The target is an ArsR-family transcriptional regulator, or possibly one domain of it, from an unclassified member of the Parcubacteria group. The binder is an antibody Fv.

Target sequence: MNRTTIDVKKVRRYLSAIAQPVRLDILLMLKGGELCVCDIYSALNISQNLTSHHLSVLTELGLLTSRKVGVKMLYSRDEKVLRACQTALSTLMTKDNSAVHMTTKKKCSISC

Starting Fv: VH: EVQLQESGPSLVKPSQTLSLTCSVTGDSISSRAWSWIRKFPGNKLEYMGYINDSGSTYYHPSLKSRISITRDTSKNQYYLQLNSVTTEDTATYYCASSQGSVWGAGTTVTVSS VL: DIVLTQSPATLSVTPGDSVSLSCRASQSVKAVLHWYQQKSHESPRLLIKYGQFLESGIPSRFSGSGSGTDFTLSINSVETEDFGMYFCQQTSSRPFTFGGGTKLEIK

This is the structural model for those sequences.
Amino acid sequence: MNRTTIDVKKVRRYLSAIAQPVRLDILLMLKGGELCVCDIYSALNISQNLTSHHLSVLTELGLLTSRKVGVKMLYSRDEKVLRACQTALSTLMTKDNSAVHMTTKKKCSISC
Amino acid sequence: EVQLQESGPSLVKPSQTLSLTCSVTGDSISSRAWSWIRKFPGNKLEYMGYINDSGSTYYHPSLKSRISITRDTSKNQYYLQLNSVTTEDTATYYCASSQGSVWGAGTTVTVSS
Amino acid sequence: DIVLTQSPATLSVTPGDSVSLSCRASQSVKAVLHWYQQKSHESPRLLIKYGQFLESGIPSRFSGSGSGTDFTLSINSVETEDFGMYFCQQTSSRPFTFGGGTKLEIK
């Protein structure tokens, strides 16, 4: 499996989702473990519909997981996916100095 | 720049209604949630409640029978009403943005005969 | 209600000292704890959100740590403008509650 292969569209979607202030707050509050949607909604002080929208965006990308316990919906971070996102971003932002392939970038012949 | 300023009476008689206004500049009042917090003599802080971006409210259970938080989007203001006040409601009252990033200067209200 | 107990109640220090302020919750607030500063005759100022994340414009000498029930606010090399009251707040569960505060004062 090629570790240097990056799905650029996926990284773009992760960054877009995380950059939104409400969704960033959701990720920060969940660092301490799972919360029910009621507690997330209360901590954000916004409407339940808007909270559910942001949770849906994060869940569709796999950044959050959910489970139902009775009438409550509990959300938590998917730490494996977050670690994969971190790795992909780090790879994208790191200059590549690979010399594994013979470079075809030899300058055009200087003749003259 | 978001700025908040409380206004209202500094003295209210027992059994009357305390009414405070928070004027918001630099942001639309319907873009986020807004809170009322009070600080009693002796430095005890109490979170009284909020009004969110959809106009829905939350109130501290001990105040729920007496408190009302409302807003007027055309004036970019939100309001606190606290009915049937007693001397125990003497405090400095603050308006604040929902996550506590911006606070008003506070207004001290004394409840006394 | 979740009770937040702050200790010490008063901390007397000389500018340049490094200090730690404690906030202990009666039950887990997970990561949903915030720190405020309130100087004399001023409104509260948010310093740290969610236990460890500095609010914009807050000096890097402030830091936070902890999760669950035990949280610490640290000030590395106290400056003269840092004296005042410090409060923790939880918004993990309604009703939202504040600690009783720690007064940071000049020795």
């Amino acid at each position: 499996m090629n570790r240097t292969t990056i799905d650029v569209k996926k990284v773009r979607r992760y960054l877009s989702a995380i950059a939104q202030p409400v969704r960033l707050d959701i990720l920060l509050m969940l660092k301490g473990g799972e919360l029910c949607v009621c507690d997330i909604y209360s901590a954000l002080n916004i409407s339940q519909n808007l909270t559910s929208h942001h949770l849906s965006v994060l869940t569709e990308l796999g950044l959050l997981t959910s489970r139902k316990v009775g009438v409550k919906m509990l959300y938590s971070r998917d730490e494996k996916v977050l670690r994969a996102c971190q790795t992909a971003l780090s790879t994208l932002m790191t200059k590549d100095n690979s010399a594994v392939h013979m470079t075809t970038k030899k300058k055009c012949s200087i003749s003259c | 720049e978001v700025q908040l300023q409380e206004s209202g009476p500094s003295l209210v008689k027992p059994s009357q209604t305390l009414s405070l206004t928070c004027s918001v500049t630099g942001d639309s009042i319907s873009s986020r949630a807004w809170s009322w917090i009070r600080k009693f003599p002796g430095n005890k802080l109490e979170y009284m409640g909020y009004i969110n971006d959809s106009g829905s409210t939350y109130y501290h259970p001990s105040l729920k029978s007496r408190i009302s938080i409302t807003r007027d989007t055309s004036k970019n203001q939100y309001y606190l009403q606290l009915n049937s006040v007693t001397t125990e409601d003497t405090a400095t009252y603050y308006c604040a943005s929902s996550q506590g990033s911006v606070w008003g200067a506070g207004t001290t209200v004394t409840v006394s005969s | 209600d979740i009770v937040l107990t702050q200790s010490p109640a008063t901390l007397s220090v000389t500018p340049g000292d490094s200090v730690s302020l404690s906030c202990r919750a009666s039950q887990s607030v997970k990561a949903v704890l915030h720190w405020y500063q309130q100087k004399s005759h001023e409104s509260p100022r948010l310093l740290i959100k969610y236990g460890q994340f500095l609010e914009s414009g807050i000096p890097s000498r402030f830091s936070g740590s902890g999760s669950g029930t035990d949280f610490t606010l640290s000030i590395n090399s106290v400056e003269t403008e840092d004296f005042g009251m410090y409060f923790c707040q939880q918004t993990s569960s309604r009703p939202f509650t504040f600690g009783g505060g720690t007064k940071l004062e000049i020795k």

The site comprises the helical residues Asp25, Leu28, Met29, Lys31, Gly32, Ser42, Ala43, Leu44 and Leu50, and the loop residues Glu34, Leu35, Asn45, Ile46 and Ser47. Target residues have no prefix, while H: and L: mark the heavy and light chains, each numbered sequentially. All structures and binding effects described here are computed, not measured. Each variant is built on and compared with the parent, the best design up to that point.

## Variant 1

Together, H:Y50F, L:K30D and L:F53E are predicted to weaken binding greatly. In the parent, H:Tyr50 rests against Asn45, L:Phe53 covers Leu28 and Lys31, and L:Lys30 lies along Gly32 and Leu35 while hydrogen bonding to the Glu34 backbone. The variant has no reliable pose, but aspartate could not replace lysine as a donor and might be repelled by Glu34.

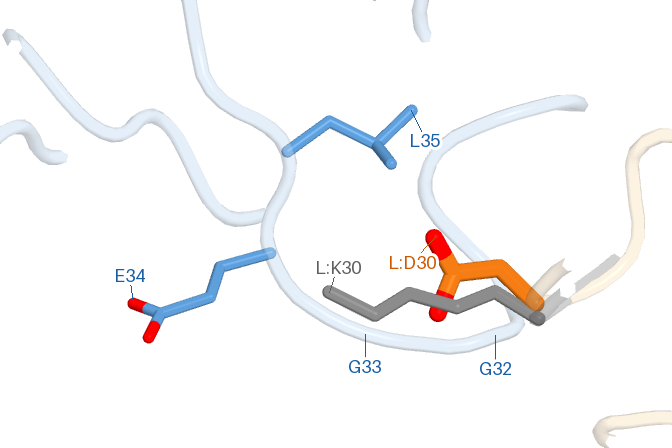
L:K30D, overlaid on the parent's pose near Gly32, Glu34 and Leu35, with the old side chain gray, the new one orange and target residues blue. Each close-up shows one of several predicted models, with close polar atoms joined by dashes; the text follows the consensus of the predictions, so the two can differ.

## Variant 2

With H:S30T, L:V32I and L:Q52D, predicted affinity is essentially unchanged. L:Ile32 meets Met29 as valine did, and H:Thr30 has no lasting contact. L:Asp52 turns a glancing contact with Lys31 into a salt bridge, while L:Phe53 trades Lys31 for Leu24. These changes may offset each other, and the parent stays.

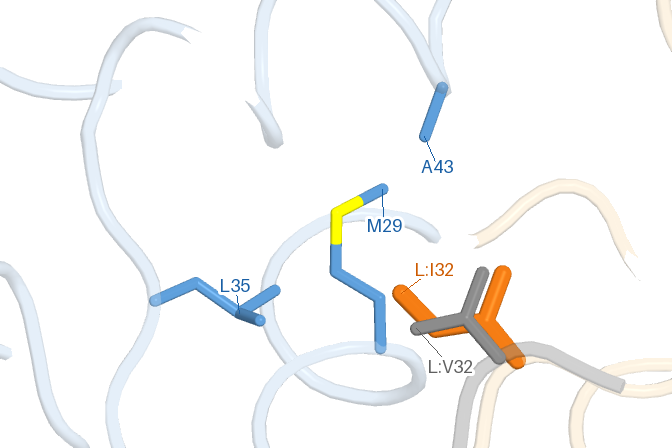
L:V32I beside Met29, Leu35 and Ala43.

## Variant 3

The variant carrying L:K30S and L:R94K is far less likely to bind, by the model. L:Ser30 only grazes the region around Gly32 and Leu35 and loses the Glu34 backbone bond. L:Lys94 still touches Ser42 but lacks arginine's hydrogen bond to it. Both shorter side chains give up a polar anchor, and either could explain the loss.

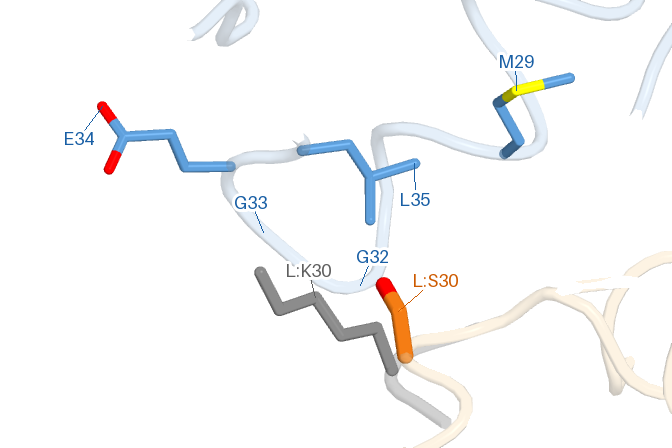
L:K30S with target residues Gly32, Glu34 and Leu35.

## Variant 4

Predicted affinity increases with L:A31V, L:R94Q and L:F96H. L:Val31 settles against Met29 and Gly32, which alanine scarcely reached. In CDR-L3, L:Gln94 exchanges arginine's Ser42 contacts for hydrogen bonds to the Ser42 backbone and Asn45. L:His96 also bonds to that backbone, as a phenyl ring cannot, and leans on Ala43.

Nearby, H:Tyr47 gains a bond to Asn45, and H:Gln99 one to the Leu44 backbone. The added nonpolar contact and the polar network may both contribute, and this variant becomes the parent.

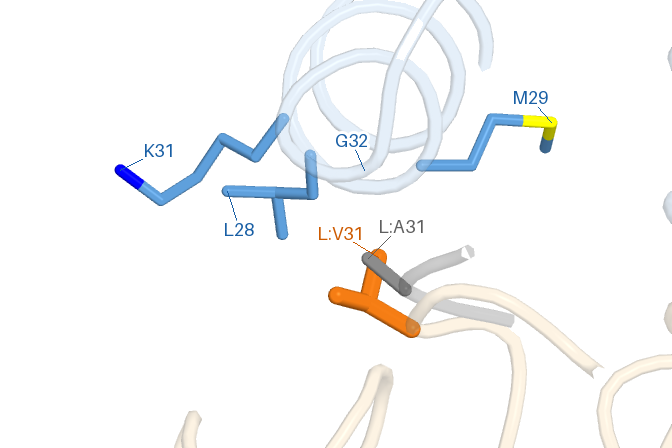
L:A31V among Leu28, Met29, Lys31 and Gly32.

## Variant 5

The modelled interaction gets much weaker on introducing H:S54A, L:Y50N and L:F53P. L:Tyr50 spanned Asp25, Leu28 and Met29, whereas asparagine reaches only Leu28, and L:Pro53 loses its hold on Leu28 and Lys31. Although L:Gln52 now meets Leu28, CDR-L3 loses contacts with Ser42 and Ala43. Position H:54 remains marginal, so uncovering the helix's hydrophobic face is the likelier cause.

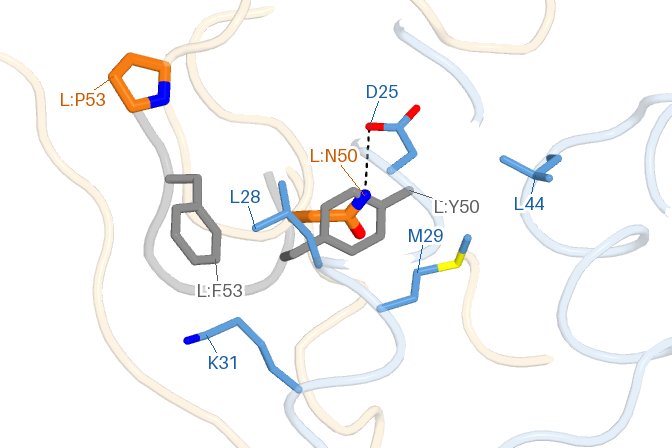
L:Y50N and L:F53P opposite Asp25, Leu28, Met29 and Lys31.

## Variant 6

Combining L:Y50D, L:F53Y and L:Q94F sharply lowers predicted affinity, and no dependable pose emerges. Judging from the parent, L:Asp50 would replace a broad ring with a negative charge near Asp25. L:Phe94 could not maintain glutamine's bonds to Ser42 and Asn45. The effect of the conservative change at L:53 cannot be separated from these.

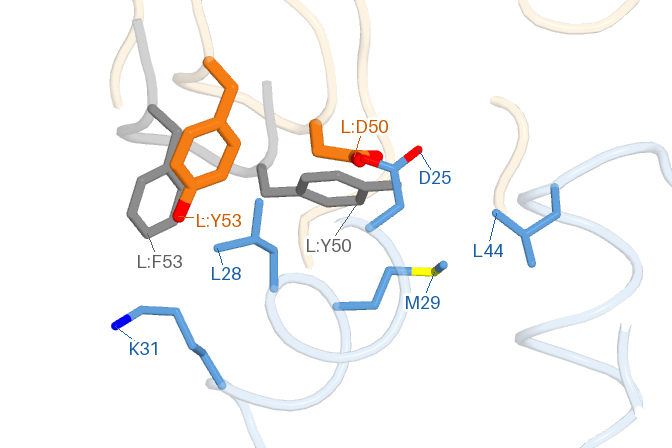
L:Y50D and L:F53Y near Asp25, Leu28, Met29 and Lys31.

## Variant 7

The pair H:D53E and L:V31I is predicted to strengthen binding. In CDR-H2, H:Glu53 keeps aspartate's hydrogen bonds to the Ser47 backbone and side chain, and its longer stem also contacts Ile46 and Leu50. L:Ile31 adds Lys31 to its contacts with Met29 and Gly32, although L:Lys30 moves off Gly32. Each mutation adds a carbon, plausibly improving the fit, and both are carried forward.

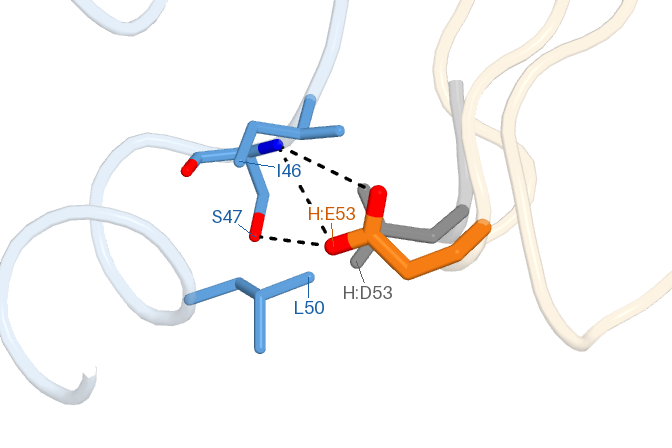
H:D53E alongside Ile46, Ser47 and Leu50.

## Variant 8

H:S31N, L:V32L, L:Q52D and L:F53T give a stronger modelled interaction. L:Asp52 forms a salt bridge with Lys31, where glutamine had no stable contact, and the smaller L:Thr53 releases Lys31 but retains Leu28. L:Tyr50 gains a hydrogen bond to Asp25, and L:Thr91 now meets Ala43. H:Asn31 stays out of contact, and L:Leu32, like valine, only brushes Met29 and Ala43.

The same salt bridge brought no net gain in variant 2, so its value may depend on its surroundings. This variant is the new parent.

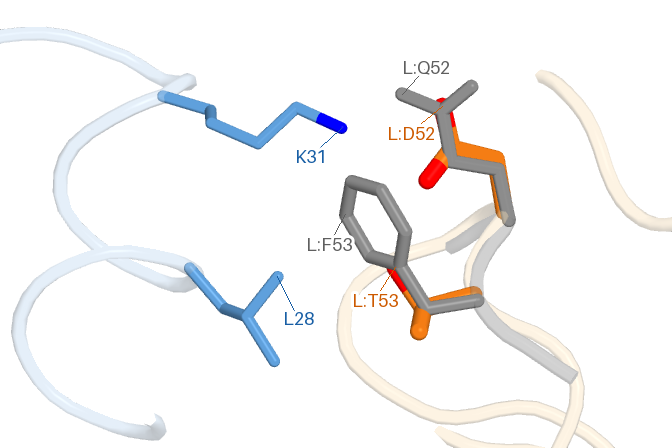
L:F53T and L:Q52D facing Leu28 and Lys31.

## Variant 9

By the model, H:Y50W, H:N52H, L:I31K and L:Y50N make binding much less likely. No credible pose is available to show why. The larger heavy-chain residues could crowd Asn45 and Ile46, and L:Lys31 would bring positive charge close to the target's Lys31. L:Asn50 again removes the ring that covers Asp25, Leu28 and Met29.

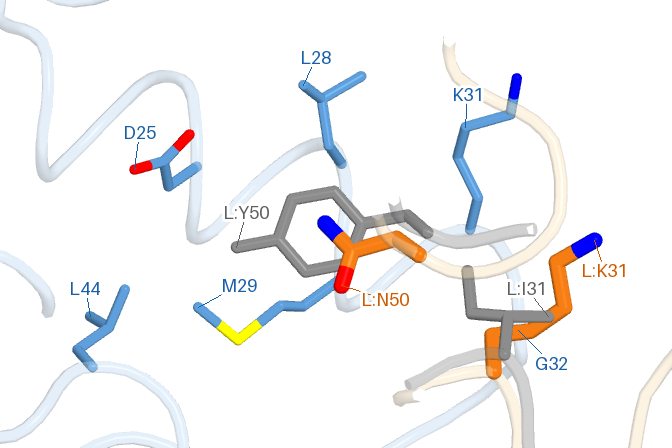
L:Y50N and L:I31K near Asp25, Leu28, Met29 and Lys31.

## Variant 10

H:I29V, H:E53D, H:Q99S and L:S92A leave predicted affinity about level, and the parent is retained. H:Asp53 preserves the Ser47 bonds and the Leu50 contact, suggesting that either acid can serve here. H:Ser99 gives up glutamine's contacts with Leu44, including the backbone bond, at no evident net cost. Positions H:29 and L:92 lack steady contacts before and after.

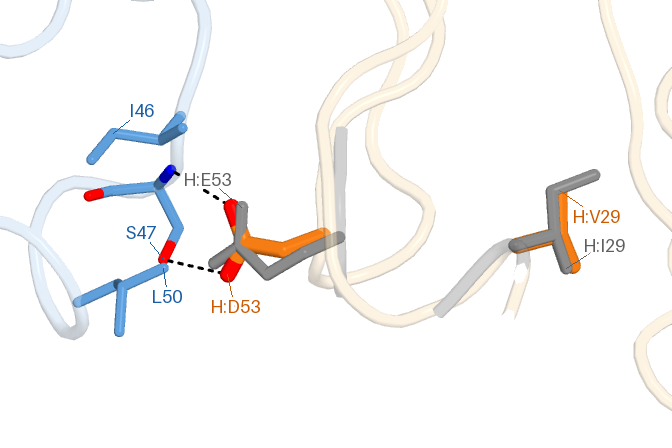
H:E53D and H:I29V, shown with Ile46, Ser47 and Leu50.

## Variant 11

A large drop in predicted affinity follows H:Y50W, H:N52K, L:L32W and L:D52K. The pose is too uncertain to assign new contacts. L:Lys52 reverses the charge paired with Lys31, and H:Lys52 puts a long cation where asparagine met Ile46. The tryptophans may be too bulky for the spaces beside Asn45 and between Met29 and Ala43.

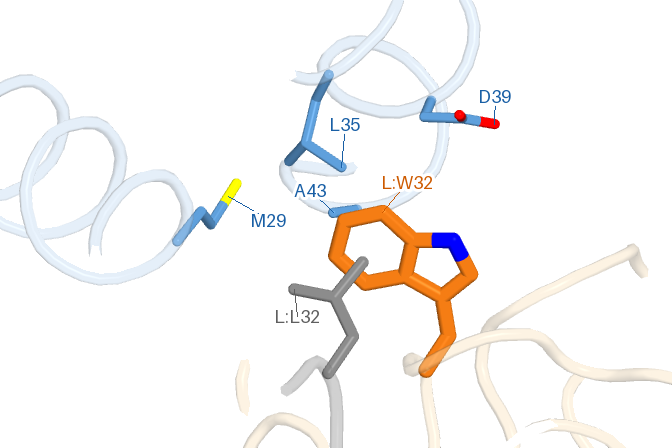
L:L32W amid Met29, Leu35, Asp39 and Ala43.

## Variant 12

With H:Y50S, H:E53D, H:S54D and L:L32F, the modelled interaction weakens markedly. Several contacts are new: H:Ser50 and H:Ser98 hydrogen bond to Asn45, H:Asp54 touches Ser47, L:Phe32 fills in against Met29, Leu35 and Ala43, and L:Lys30 pairs with Asp39. H:Asp53 keeps the Ser47 bonds.

However, Asn45 loses its packing against H:Tyr50 and H:Ala33, H:Gln99 eases off Leu44, and L:Lys30 loses the Glu34 backbone bond. The new contacts apparently do not compensate for those displaced.

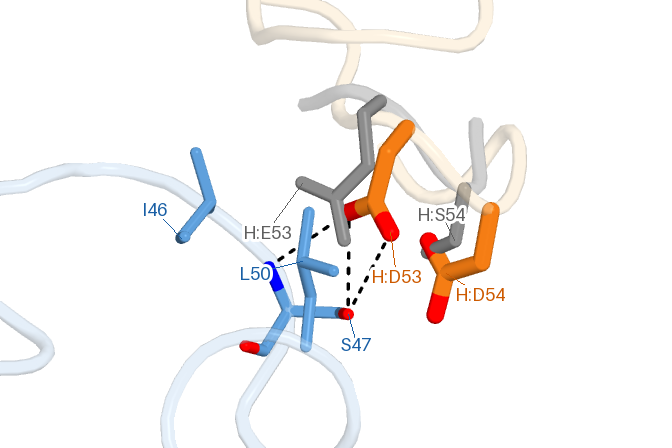
H:E53D and H:S54D next to Ile46, Ser47 and Leu50.

## Variant 13

The model finds little difference in binding after H:N31S, H:Q99S and H:S101D, so none is kept. Positions H:31 and H:101 have no lasting contact with either side chain. H:Ser99 again lets go of Leu44, supporting the inference that this CDR-H3 contact is dispensable.

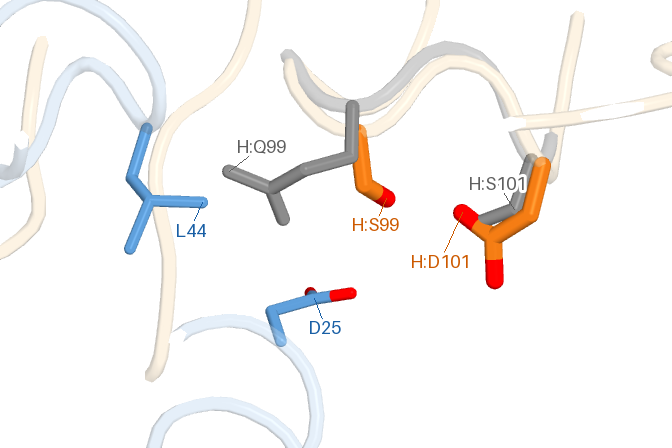
H:Q99S and H:S101D, shown with Asp25 and Leu44.

## Variant 14

Predicted affinity decreases with H:A33G, L:K49Q, L:Y50T and L:T91I. Neutral L:Gln49 cannot form the framework lysine's salt bridge with Asp25. L:Thr50 loses the hydrogen bond to that residue and only skims Leu28 and Met29. H:Gly33 lacks the methyl group that met Asn45, while L:Ile91 keeps the Ala43 contact. H:Ser98 gains a bond to Asn45 as H:Gln99 loses its bond to Leu44. The loosened hold on the Asp25 helix is a plausible cause.

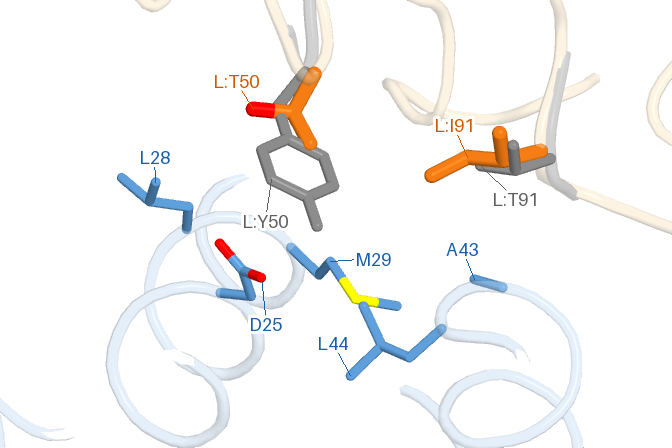
L:Y50T and L:T91I with Asp25, Leu28, Met29 and Ala43.

## Variant 15

H:S35H, L:K30L and L:T53E are predicted to weaken binding severely, and the model cannot place the variant with certainty. L:Leu30 has no side-chain donor for the Glu34 backbone, and L:Glu53 would set a charge against Leu28. H:His35 may crowd Asn45, which serine only just reached.

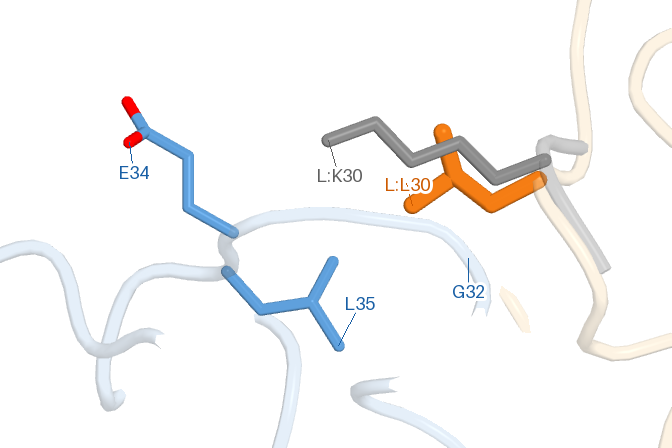
L:K30L, overlaid on the parent's pose beside Gly32, Glu34 and Leu35.

## Variant 16

The combination of H:Y50D, L:I31Y, L:Y50L and L:D52F is far less likely to bind, by the model, and yields no trustworthy pose. H:Asp50 removes the ring beside Asn45, L:Leu50 cannot hydrogen bond to Asp25, and L:Phe52 cannot pair with Lys31. L:Tyr31 may also be too large for the surface at Met29 and Gly32.

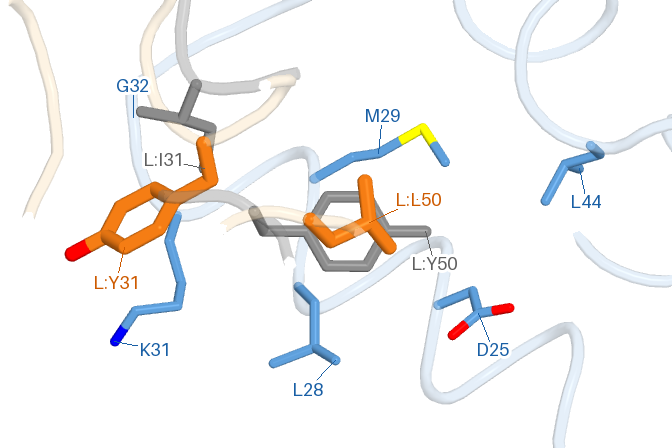
L:I31Y and L:Y50L across from Asp25, Leu28, Met29 and Gly32.

## Variant 17

Under H:Y50L and L:L32M, predicted affinity falls steeply. H:Leu50 still touches Asn45, and L:Met32 lies more closely against Met29, Leu35 and Ala43 than leucine did. H:Asn52 loses Ile46, however, and L:Tyr50 loses its bond to Asp25. These changes do not fully explain so large an effect. As in variant 12, losing H:Tyr50 coincides with tighter filling at L:32, and either could be responsible.

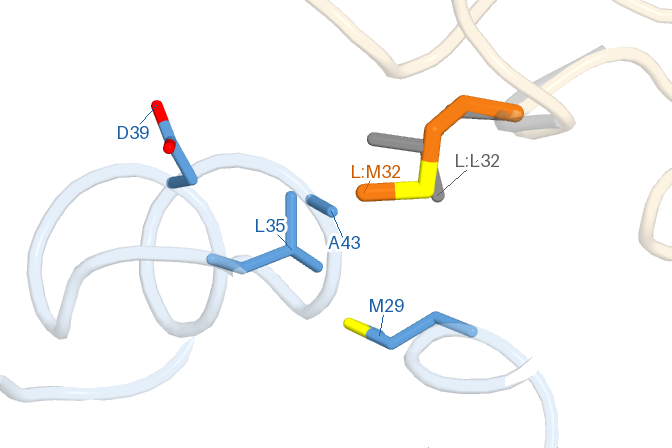
L:L32M surrounded by Met29, Leu35, Asp39 and Ala43.

## Variant 18

L:I31L, L:D52E and L:T91L make no appreciable difference to the modelled interaction, and the parent stands. L:Glu52 preserves the Lys31 salt bridge, L:Leu91 stays on Ala43, and L:Leu31 keeps Lys31 and Gly32 but not Met29. New Ala43 contacts from H:Gln99 and L:Leu32 may balance the lost contacts of H:Asn52 with Ile46 and L:Gln94 with the Ser42 backbone.

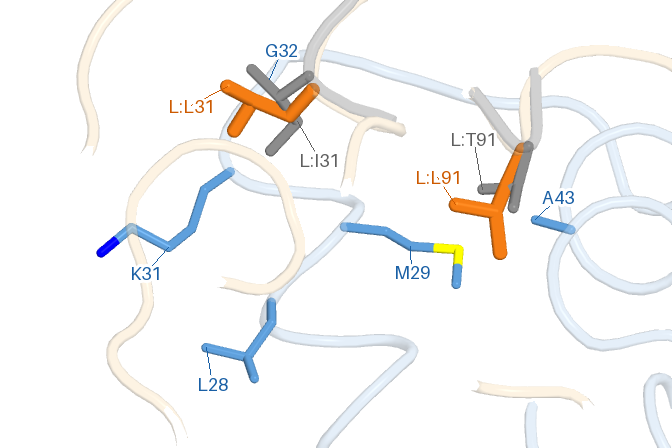
L:I31L and L:T91L with Met29, Lys31, Gly32 and Ala43.

## Final design and target preferences

The best design is variant 8, which has a confidently modelled interface and is predicted to bind far more strongly than the starting Fv. Its net mutations are H:S31N, H:D53E, L:A31I, L:V32L, L:Q52D, L:F53T, L:R94Q and L:F96H.

Final Fv: VH: EVQLQESGPSLVKPSQTLSLTCSVTGDSISNRAWSWIRKFPGNKLEYMGYINESGSTYYHPSLKSRISITRDTSKNQYYLQLNSVTTEDTATYYCASSQGSVWGAGTTVTVSS VL: DIVLTQSPATLSVTPGDSVSLSCRASQSVKILLHWYQQKSHESPRLLIKYGDTLESGIPSRFSGSGSGTDFTLSINSVETEDFGMYFCQQTSSQPHTFGGGTKLEIK

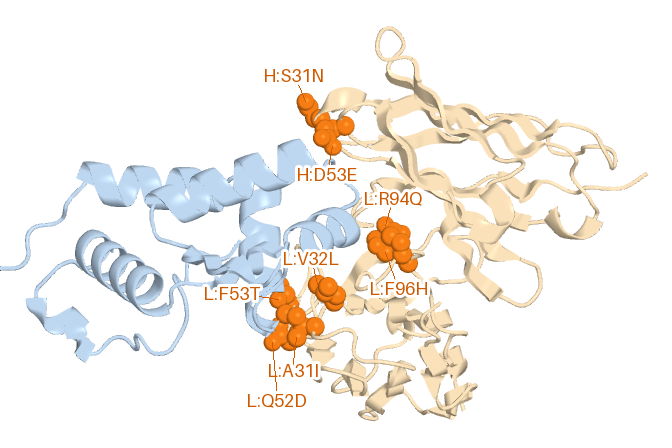
The final complex, with the target pale blue, the binder pale orange and side chains that differ from the start as orange spheres.

No mutation is tested alone, so the preferences of individual positions are inferred. On the helix from Asp25 to Gly32, the predictions favor a nonpolar center flanked by complementary charges. L:Tyr50 covers Leu28 and Met29 and bonds to Asp25, a mid-sized aliphatic residue at L:31 meets Gly32, and threonine suffices at L:53. L:Lys49 pairs with Asp25, and an acid at L:52 pairs with Lys31. The adjoining loop is best matched by L:Lys30, which reaches the Glu34 backbone.

From Ser42 to Ser47, the predictions favor hydrogen bonding supported by close packing: glutamine at L:94 and histidine at L:96 for the Ser42 backbone, tyrosines at H:47 and H:50 around Asn45, and either acid at H:53 for Ser47. H:31, H:99 and L:91 appear tolerant of the substitutions tried.

The predictions argue against replacing H:Tyr50, L:Tyr50 or L:Lys30, since every variant that does so fares worse. They also disfavor, with less certainty, lysine or tyrosine at L:31, lysine or phenylalanine at L:52, glutamate or proline at L:53, and methionine or aromatic residues at L:32, even where these add contacts.